Side-chain swaps in a minibinder against an Arthrobacter VapC toxin

The target is a VapC family toxin from a type II toxin-antitoxin system of Arthrobacter. Its site combines a hydrophobic surface, formed mostly by helices, with several charged residues and an arginine-bearing loop.

Target sequence: MTEFLLDSNALVLAMTSPDRLSDTARLIIEDLEIRTFASAASAYELAYKYSRGRLAVLDPIMTGYRQHVKRVVTEELSLSAEHALAAASLEWLHRDPFDRMIAAQAAVEGLTLVTSDRALQDFKLVSTIW

Starting binder, 69 residues: SKLEEVGEKQLKKIEKVAKEAPPEKKEIAKAAIKSFKNTFKLYLEENADDEEDIDYLEAFGEFMISAIQ

Modelled complex:
Amino acid sequence: MTEFLLDSNALVLAMTSPDRLSDTARLIIEDLEIRTFASAASAYELAYKYSRGRLAVLDPIMTGYRQHVKRVVTEELSLSAEHALAAASLEWLHRDPFDRMIAAQAAVEGLTLVTSDRALQDFKLVSTIW
Amino acid sequence: SKLEEVGEKQLKKIEKVAKEAPPEKKEIAKAAIKSFKNTFKLYLEENADDEEDIDYLEAFGEFMISAIQ
């Protein structure tokens, strides 16, 4: 059974504006029998962007962030040594370290990445859906 | 450069936390150092040195520290 990892943008949309998800992503996230994950890397990336005033859409969910994440995914995936080593080794010129970490976690854990990001969609090591 | 200063400062912070890490965290500490070094190298190679890039690198450094602690 395919299990899914949301990238940071998909996670934000699921929590704030699910009508902006693709039909496919929304059906995956809304199906309670489908296991979905959010990365701990997303928590750090979103907290950073929020503290810099760059994601005002997060105002209603940053207090109680973990409660909101639990409403839209099955589980939050923590960082392992295997994830960090894989991220450091990716043959990929994309420099965003949070994207690299999320892609590495998807590859190591055998998850399909829910993303609209073309760079992630073009990365051949990871299966993606939108 | 500011990028070099912030990146080196973050790396030293990660290395300090890694040195003090308990035995069960030694493997993730090594992995975190390697991951941060690779990111820092990519930033230097691409001259990713505007304020947003540098702040993002610093945030990734804090994520690496949290993974060890």
């Amino acid at each position: 059974m395919t299990e899914f990892l949301l990238d940071s943008n998909a996670l934000v949309l699921a929590m704030t504006s699910p009508d902006r998800l693709s039909d496919t992503a929304r059906l995956i996230i809304e199906d309670l029998e489908i296991r979905t994950f959010a990365s701990a890397a997303s928590a750090y990336e979103l907290a950073y962007k929020y503290s810099r005033g760059r994601l005002a859409v997060l105002d209603p969910i940053m207090t109680g962030y973990r409660q909101h994440v639990k409403r839209v995914v099955t589980e939050e995936l923590s960082l392992s040594a295997e994830h960090a080593l894989a991220a450091a080794s990716l043959e990929w010129l994309h420099r965003d370290p949070f994207d690299r970490m999320i892609a590495a976690q998807a590859a190591v854990e055998g998850l399909t990445l829910v993303t609209s990001d073309r760079a992630l969609q073009d990365f051949k090591l990871v299966s993606t859906i939108w | 450069s500011k990028l070099e200063e912030v990146g080196e400062k973050q790396l030293k912070k990660i290395e300090k936390v890694a040195k003090e890490a308990p035995p069960e965290k030694k493997e993730i500490a090594k992995a975190a150092i390697k991951s941060f070094k690779n990111t820092f190298k990519l930033y230097l190679e691409e001259n990713a040195d505007d304020e947003e890039d540098i702040d993002y690198l610093e945030a990734f450094g804090e994520f690496m520290i949290s993974a060890i602690q």

At the start, binder helix 2 runs along target A81, A84, L85 and A88 toward R95. Binder helix 3 sets F60 and F63 against the patch around target F98 and M101. All structures and outcomes here are computed, with each predicted complex judged at its interface, and none is measured.

The first candidate is E62L in binder helix 3, and it is a poorer predicted binder than the start. Glutamate and leucine both only graze target Y44, so the added hydrophobicity finds nothing new to rest on. Elsewhere, some contacts with target L79, A81 and A88 drop away. The starting design remains the current lead.

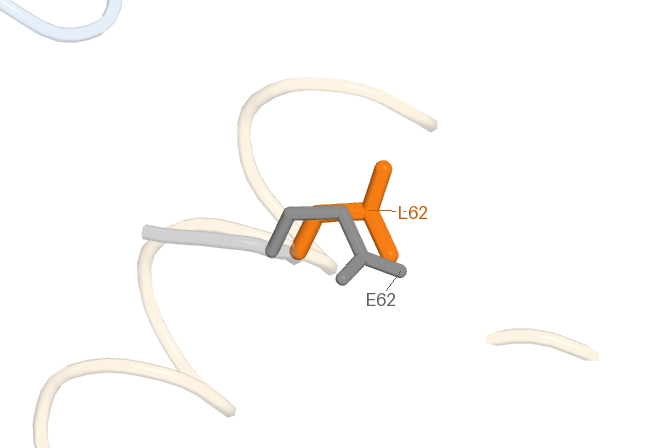
E62L, with the old side chain gray and the new one orange; target residues, blue in other close-ups, are too distant to be drawn. Throughout, dashed lines are the polar contacts of just the one model drawn; the description keeps to bonds found in a majority of the models.

Next comes S35V in helix 2, which is predicted to stabilize the complex. The serine hardly reaches target A84, A87, A88 and M101, whereas valine settles against the last three. A small branched hydrocarbon probably fills this nonpolar spot better than a hydroxyl does, although binder A31 loses touch with target A84. The swap is kept.

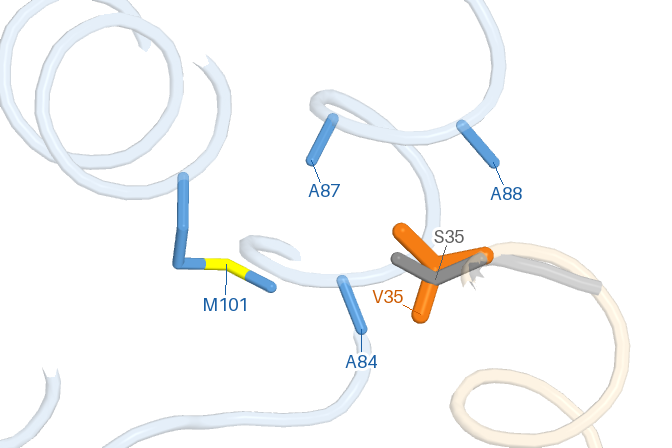
S35V beside target A84, A87, A88 and M101.

N38T, a turn further along, is expected to enhance affinity. Both side chains lie against target A88, but threonine also hydrogen bonds to its backbone, and binder V35 gains contact with target A84. The likely lesson is that even an alanine-rich surface offers polar partners through its main chain. T38 joins the current lead.

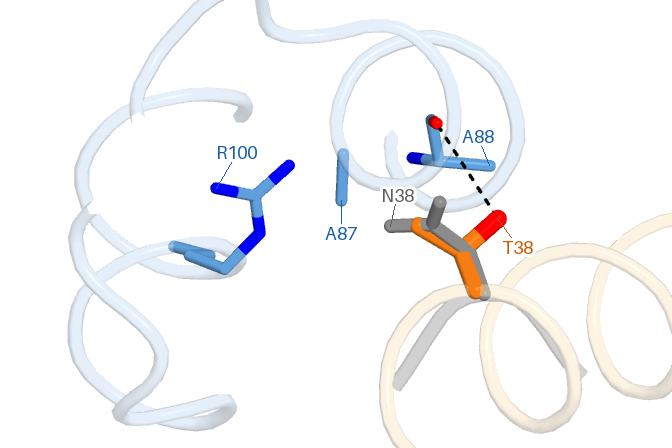
N38T with target A87, A88 and R100.

With I28L in helix 2, predicted affinity is about unchanged. Either isomer covers target L79, S80 and A81, so the branching seems to matter little, even though contacts from binder K34 and V35 are trimmed. The current lead keeps isoleucine.

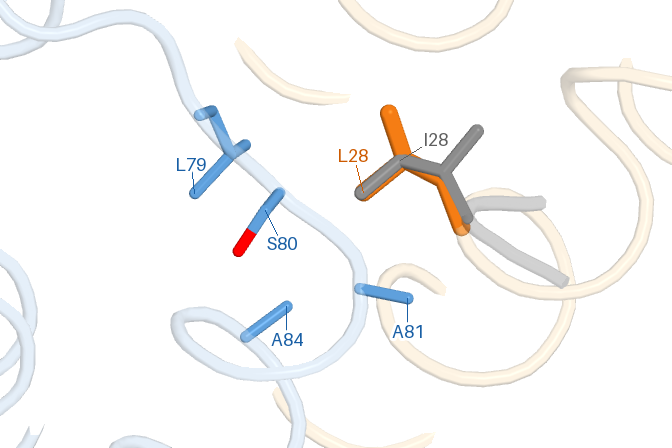
I28L near target L79, S80, A81 and A84.

F60N in helix 3 gives a far poorer predicted binder. The phenylalanine lies across target P97, F98 and M101, while asparagine only brushes P97. A short polar amide presumably leaves this hydrophobic patch uncovered. Helix 2 also sheds contacts, and gains at binder E58 and F63 do not compensate, so F60 stays.

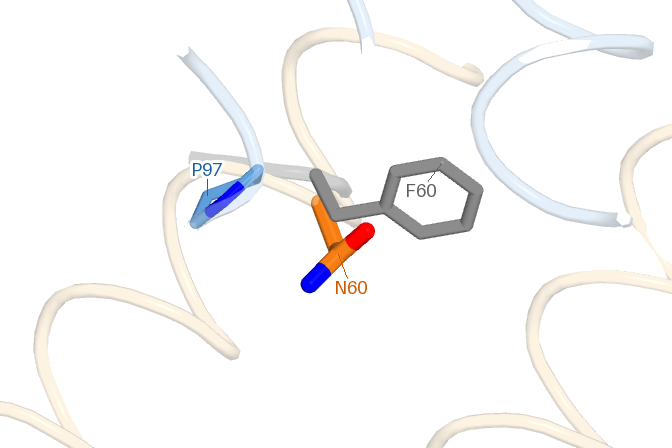
F60N near target P97, with the old binder laid onto the new pose.

Y56F, also in helix 3, is predicted to destabilize the complex. The tyrosine hydrogen bonds to target E45 and touches K49, D96, P97 and F98. Phenylalanine retains only the K49 contact. With charged groups so close, a wholly nonpolar side chain may be a poor fit, and the swap is dropped.

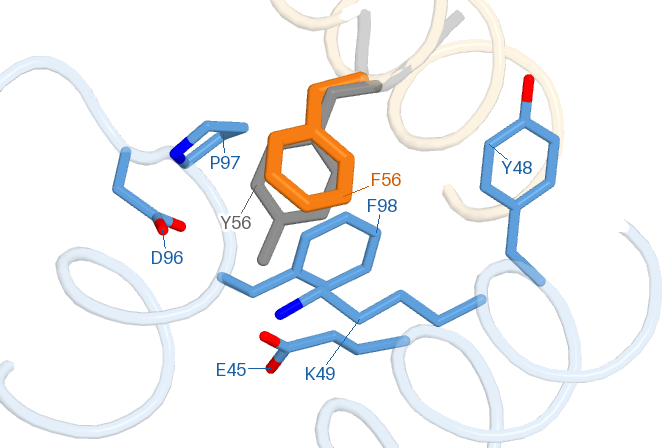
Y56F among target E45, Y48, K49, D96, P97 and F98.

The candidate carrying D55S is a better predicted binder. On helix 3, the aspartate rests on target Y48 and forms a salt bridge with target R52. Serine keeps the Y48 contact and hydrogen bonds to both residues. A compact hydroxyl may fit here more comfortably than a carboxylate, enough to outweigh a few contacts lost elsewhere. This becomes the current lead.

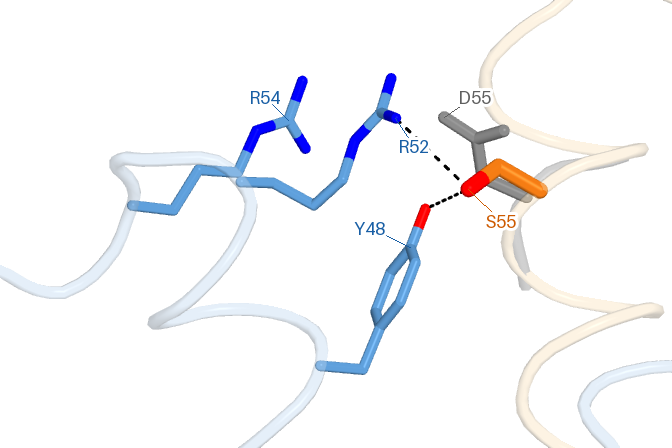
D55S with target Y48, R52 and R54.

F60R is expected to reduce affinity sharply. No reliable bound arrangement emerges, so the arginine's contacts cannot be described. It would put a charge where the ring covers target P97, F98 and M101, and together with F60N this suggests that the patch needs a hydrophobic partner. The swap is discarded.

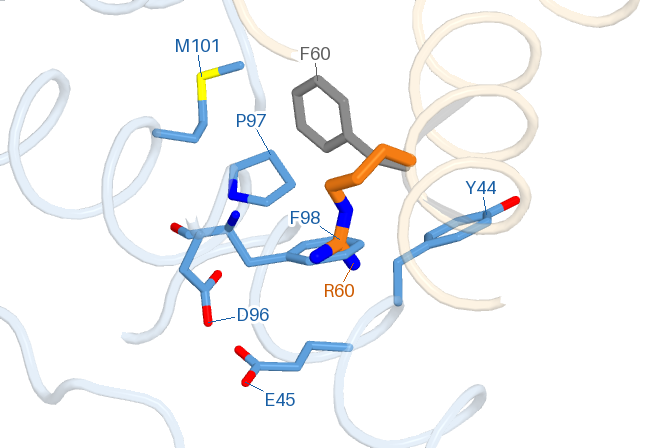
F60R laid onto the earlier design's pose, near target D96, P97, F98 and M101.

The combination L42N/E46F/A48R/F63Q is predicted to destabilize the complex severely, and the binder cannot be placed with confidence. In the current lead, binder L42, E46 and the loop residue A48 surround target R95, with E46 forming a salt bridge. Binder F63 sits among target A40, A41, Y44, L79 and F98. The swaps remove that salt bridge, add positive charge near the arginine and make two hydrophobic contacts polar. Any of these could contribute, and none is carried forward.

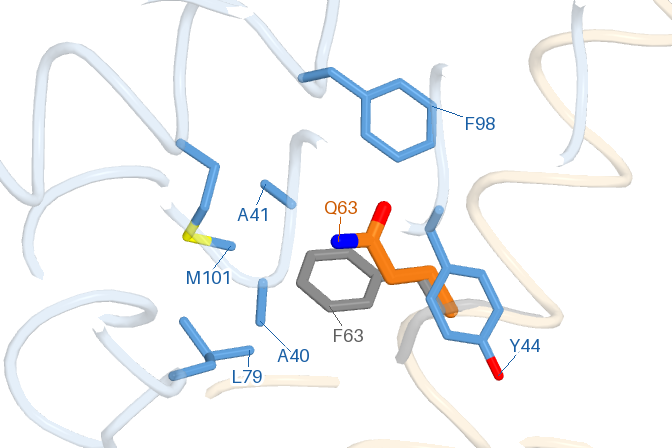
F63Q laid onto the earlier design's pose, with target A40, A41, Y44, L79 and F98.

E62L, now made on the lead containing S35V/N38T/D55S, again yields a poorer predicted binder and is left out. As before, neither side chain does more than skim target Y44. Binder L42 loses contact with target R95 while other contacts appear, so the contacts offer no clear explanation.

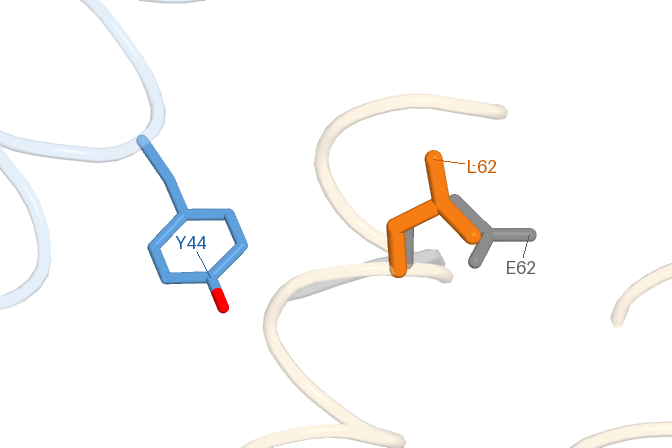
E62L beside target Y44.

L42V in helix 2 is expected to reduce affinity. Leucine spans target R95 and R100, but valine reaches only R95. Arginine has a hydrocarbon stem that makes a useful packing surface, and valine is probably too short to use both. The current lead retains L42.

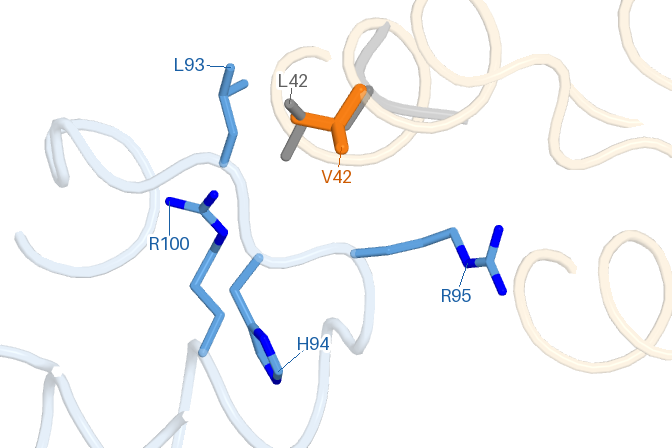
L42V with target L93, H94, R95 and R100.

Early in helix 3, E51Y is predicted to destabilize the complex. The glutamate's salt bridge with target R52 gives way to a hydrogen bond from tyrosine. Charge pairing seems worth more than a neutral bond from this position, in contrast to binder position 55, which meets the same arginine. E51 stays.

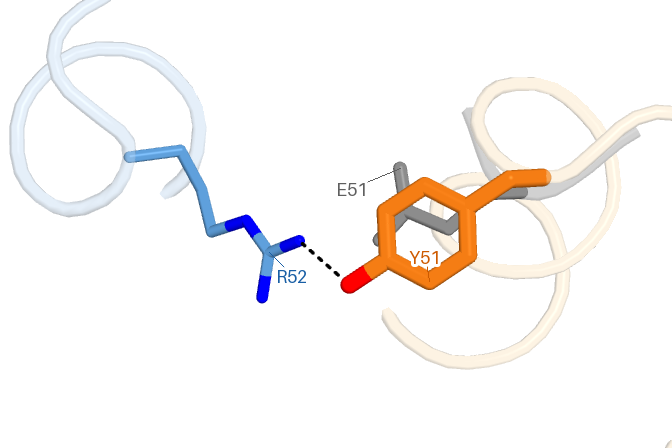
E51Y beside target R52.

Y43R/E46L/E51L/A59E is a much poorer predicted binder, with no trustworthy placement on the target. In the current lead, binder Y43 and E46 engage target R95, binder E51 pairs with target R52, and binder A59 touches target Y48. Removing both acids' salt bridges, setting arginine beside arginine, or pushing a charge against an aromatic surface could each be costly. Their effects cannot be separated, and the set is dropped.

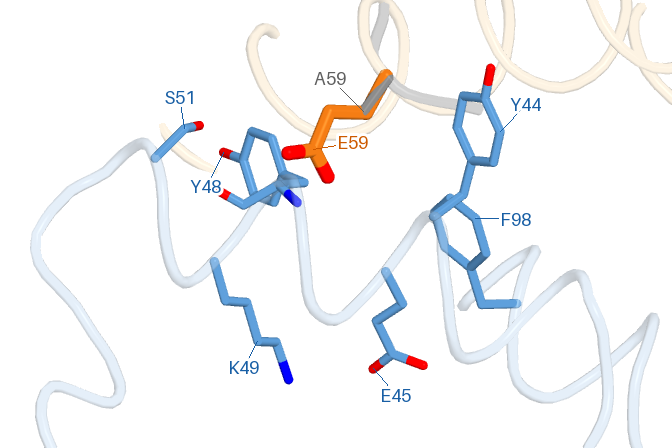
A59E laid onto the earlier design's pose, near target Y44, E45, Y48 and F98.

A59H leaves the predicted stability of the complex essentially where it was. Alanine on helix 3 meets only target Y48, while histidine adds Y44 and F98 and a hydrogen bond to the Y44 backbone. There is evidently room for a larger residue, but the cost of burying a polar ring may cancel the gain. Alanine is retained.

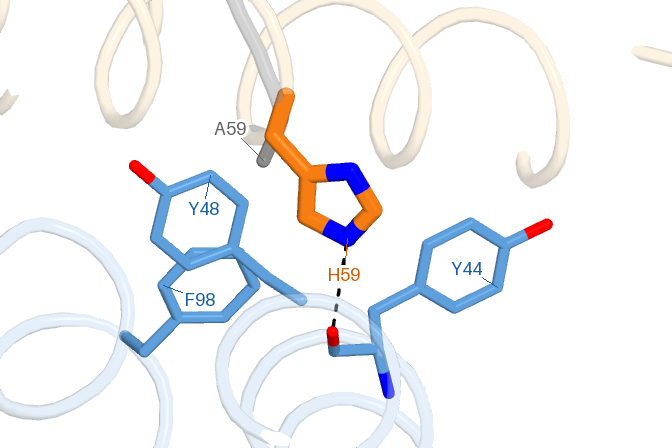
A59H with target Y44, Y48 and F98.

Making the swap F63L in helix 3 is expected to reduce affinity. Leucine still contacts target A41, Y44, L79 and F98 but no longer reaches A40, and contacts elsewhere shift in both directions. The larger, flat ring probably fills this pocket better, so F63 remains.

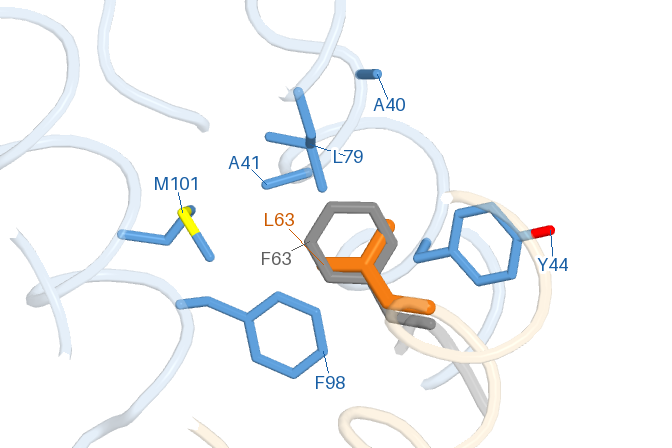
F63L among target A40, A41, Y44, L79, F98 and M101.

I28L/E46Q/Y56N/A67Q is predicted to stabilize the complex, and all four swaps enter the current lead. Binder Q46 trades the salt bridge with target R95 for hydrogen bonds to R95 and the backbone of L93. Binder Q67 leans on target L79, which alanine scarcely reached. Binder L28 keeps target L79 and A81 but loses S80. Binder N56 gives up the tyrosine's packing and its hydrogen bonds to target E45 and D96, leaving only glancing contacts. Elsewhere, binder Y43 and A59 gain packing, while E51 loses its salt bridge and S55 its hydrogen bond to target Y48.

No single swap can take the credit, though I28L alone was neutral on an earlier lead. Asparagine may suit the charged surroundings of binder position 56 better than phenylalanine did, or the other swaps may simply cover its cost.

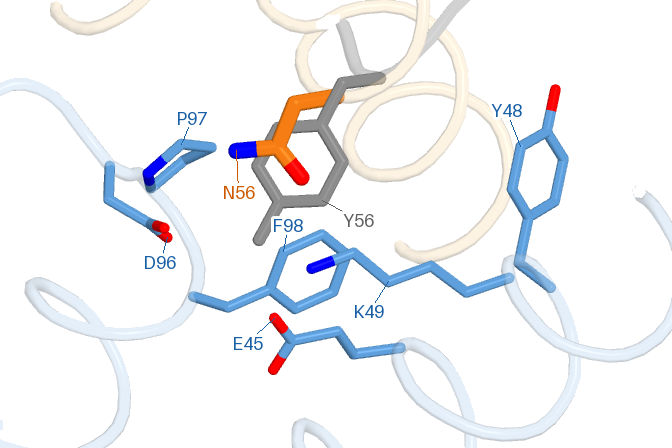
Y56N with target E45, Y48, K49, D96, P97 and F98.

E62S makes no appreciable difference to expected affinity and is not adopted. In this lead the glutamate does rest against target Y44, and serine does too. Taken with the leucine results, this suggests that the position prefers a polar residue without needing a charge.

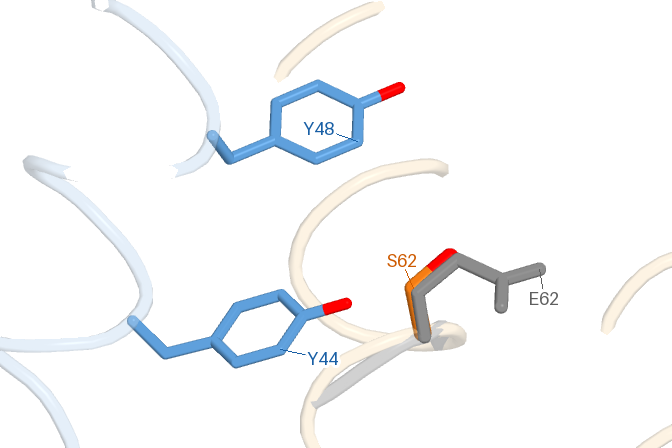
E62S near target Y44 and Y48.

The best design overall carries I28L/S35V/N38T/E46Q/D55S/Y56N/A67Q. It is a far better predicted binder than the start, and its interface is modelled with confidence.

Final sequence: SKLEEVGEKQLKKIEKVAKEAPPEKKELAKAAIKVFKTTFKLYLEQNADDEEDISNLEAFGEFMISQIQ

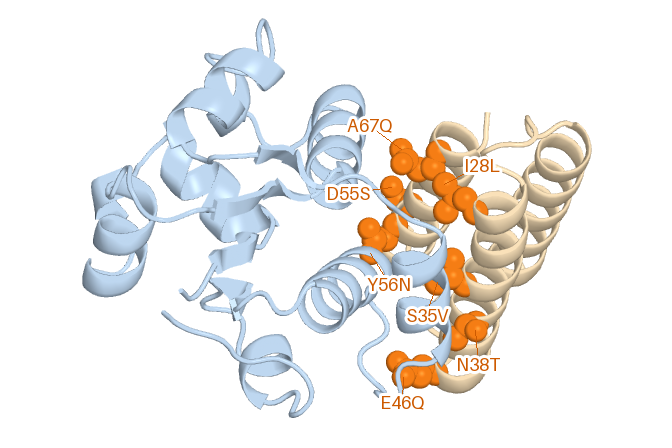
The final complex, with the target pale blue, the binder pale orange and the side chains that differ from the start as orange spheres.

Against this target, the predictions favor a hydrophobic core built on two binder phenylalanines: F60 over target P97, F98 and M101, and F63 in the pocket lined by target A40, A41, Y44 and L79. Along the target's alanine-rich helix, they favor a small hydrophobe at binder position 35 and a threonine at 38 that can bond to the backbone, with either isoleucine or leucine at 28. Binder position 42 does better with leucine's reach toward target R95 and R100.

Around that core, the predictions favor polar partners for the target's arginines: glutamine or glutamate at binder position 46, glutamate at 51 and serine at 55. Binder Q46, N56 and Q67 are supported only as part of a group. The changes to avoid on the binder are polar or charged residues at 60, smaller side chains at 42 or 63, phenylalanine at 56 and leucine at 62.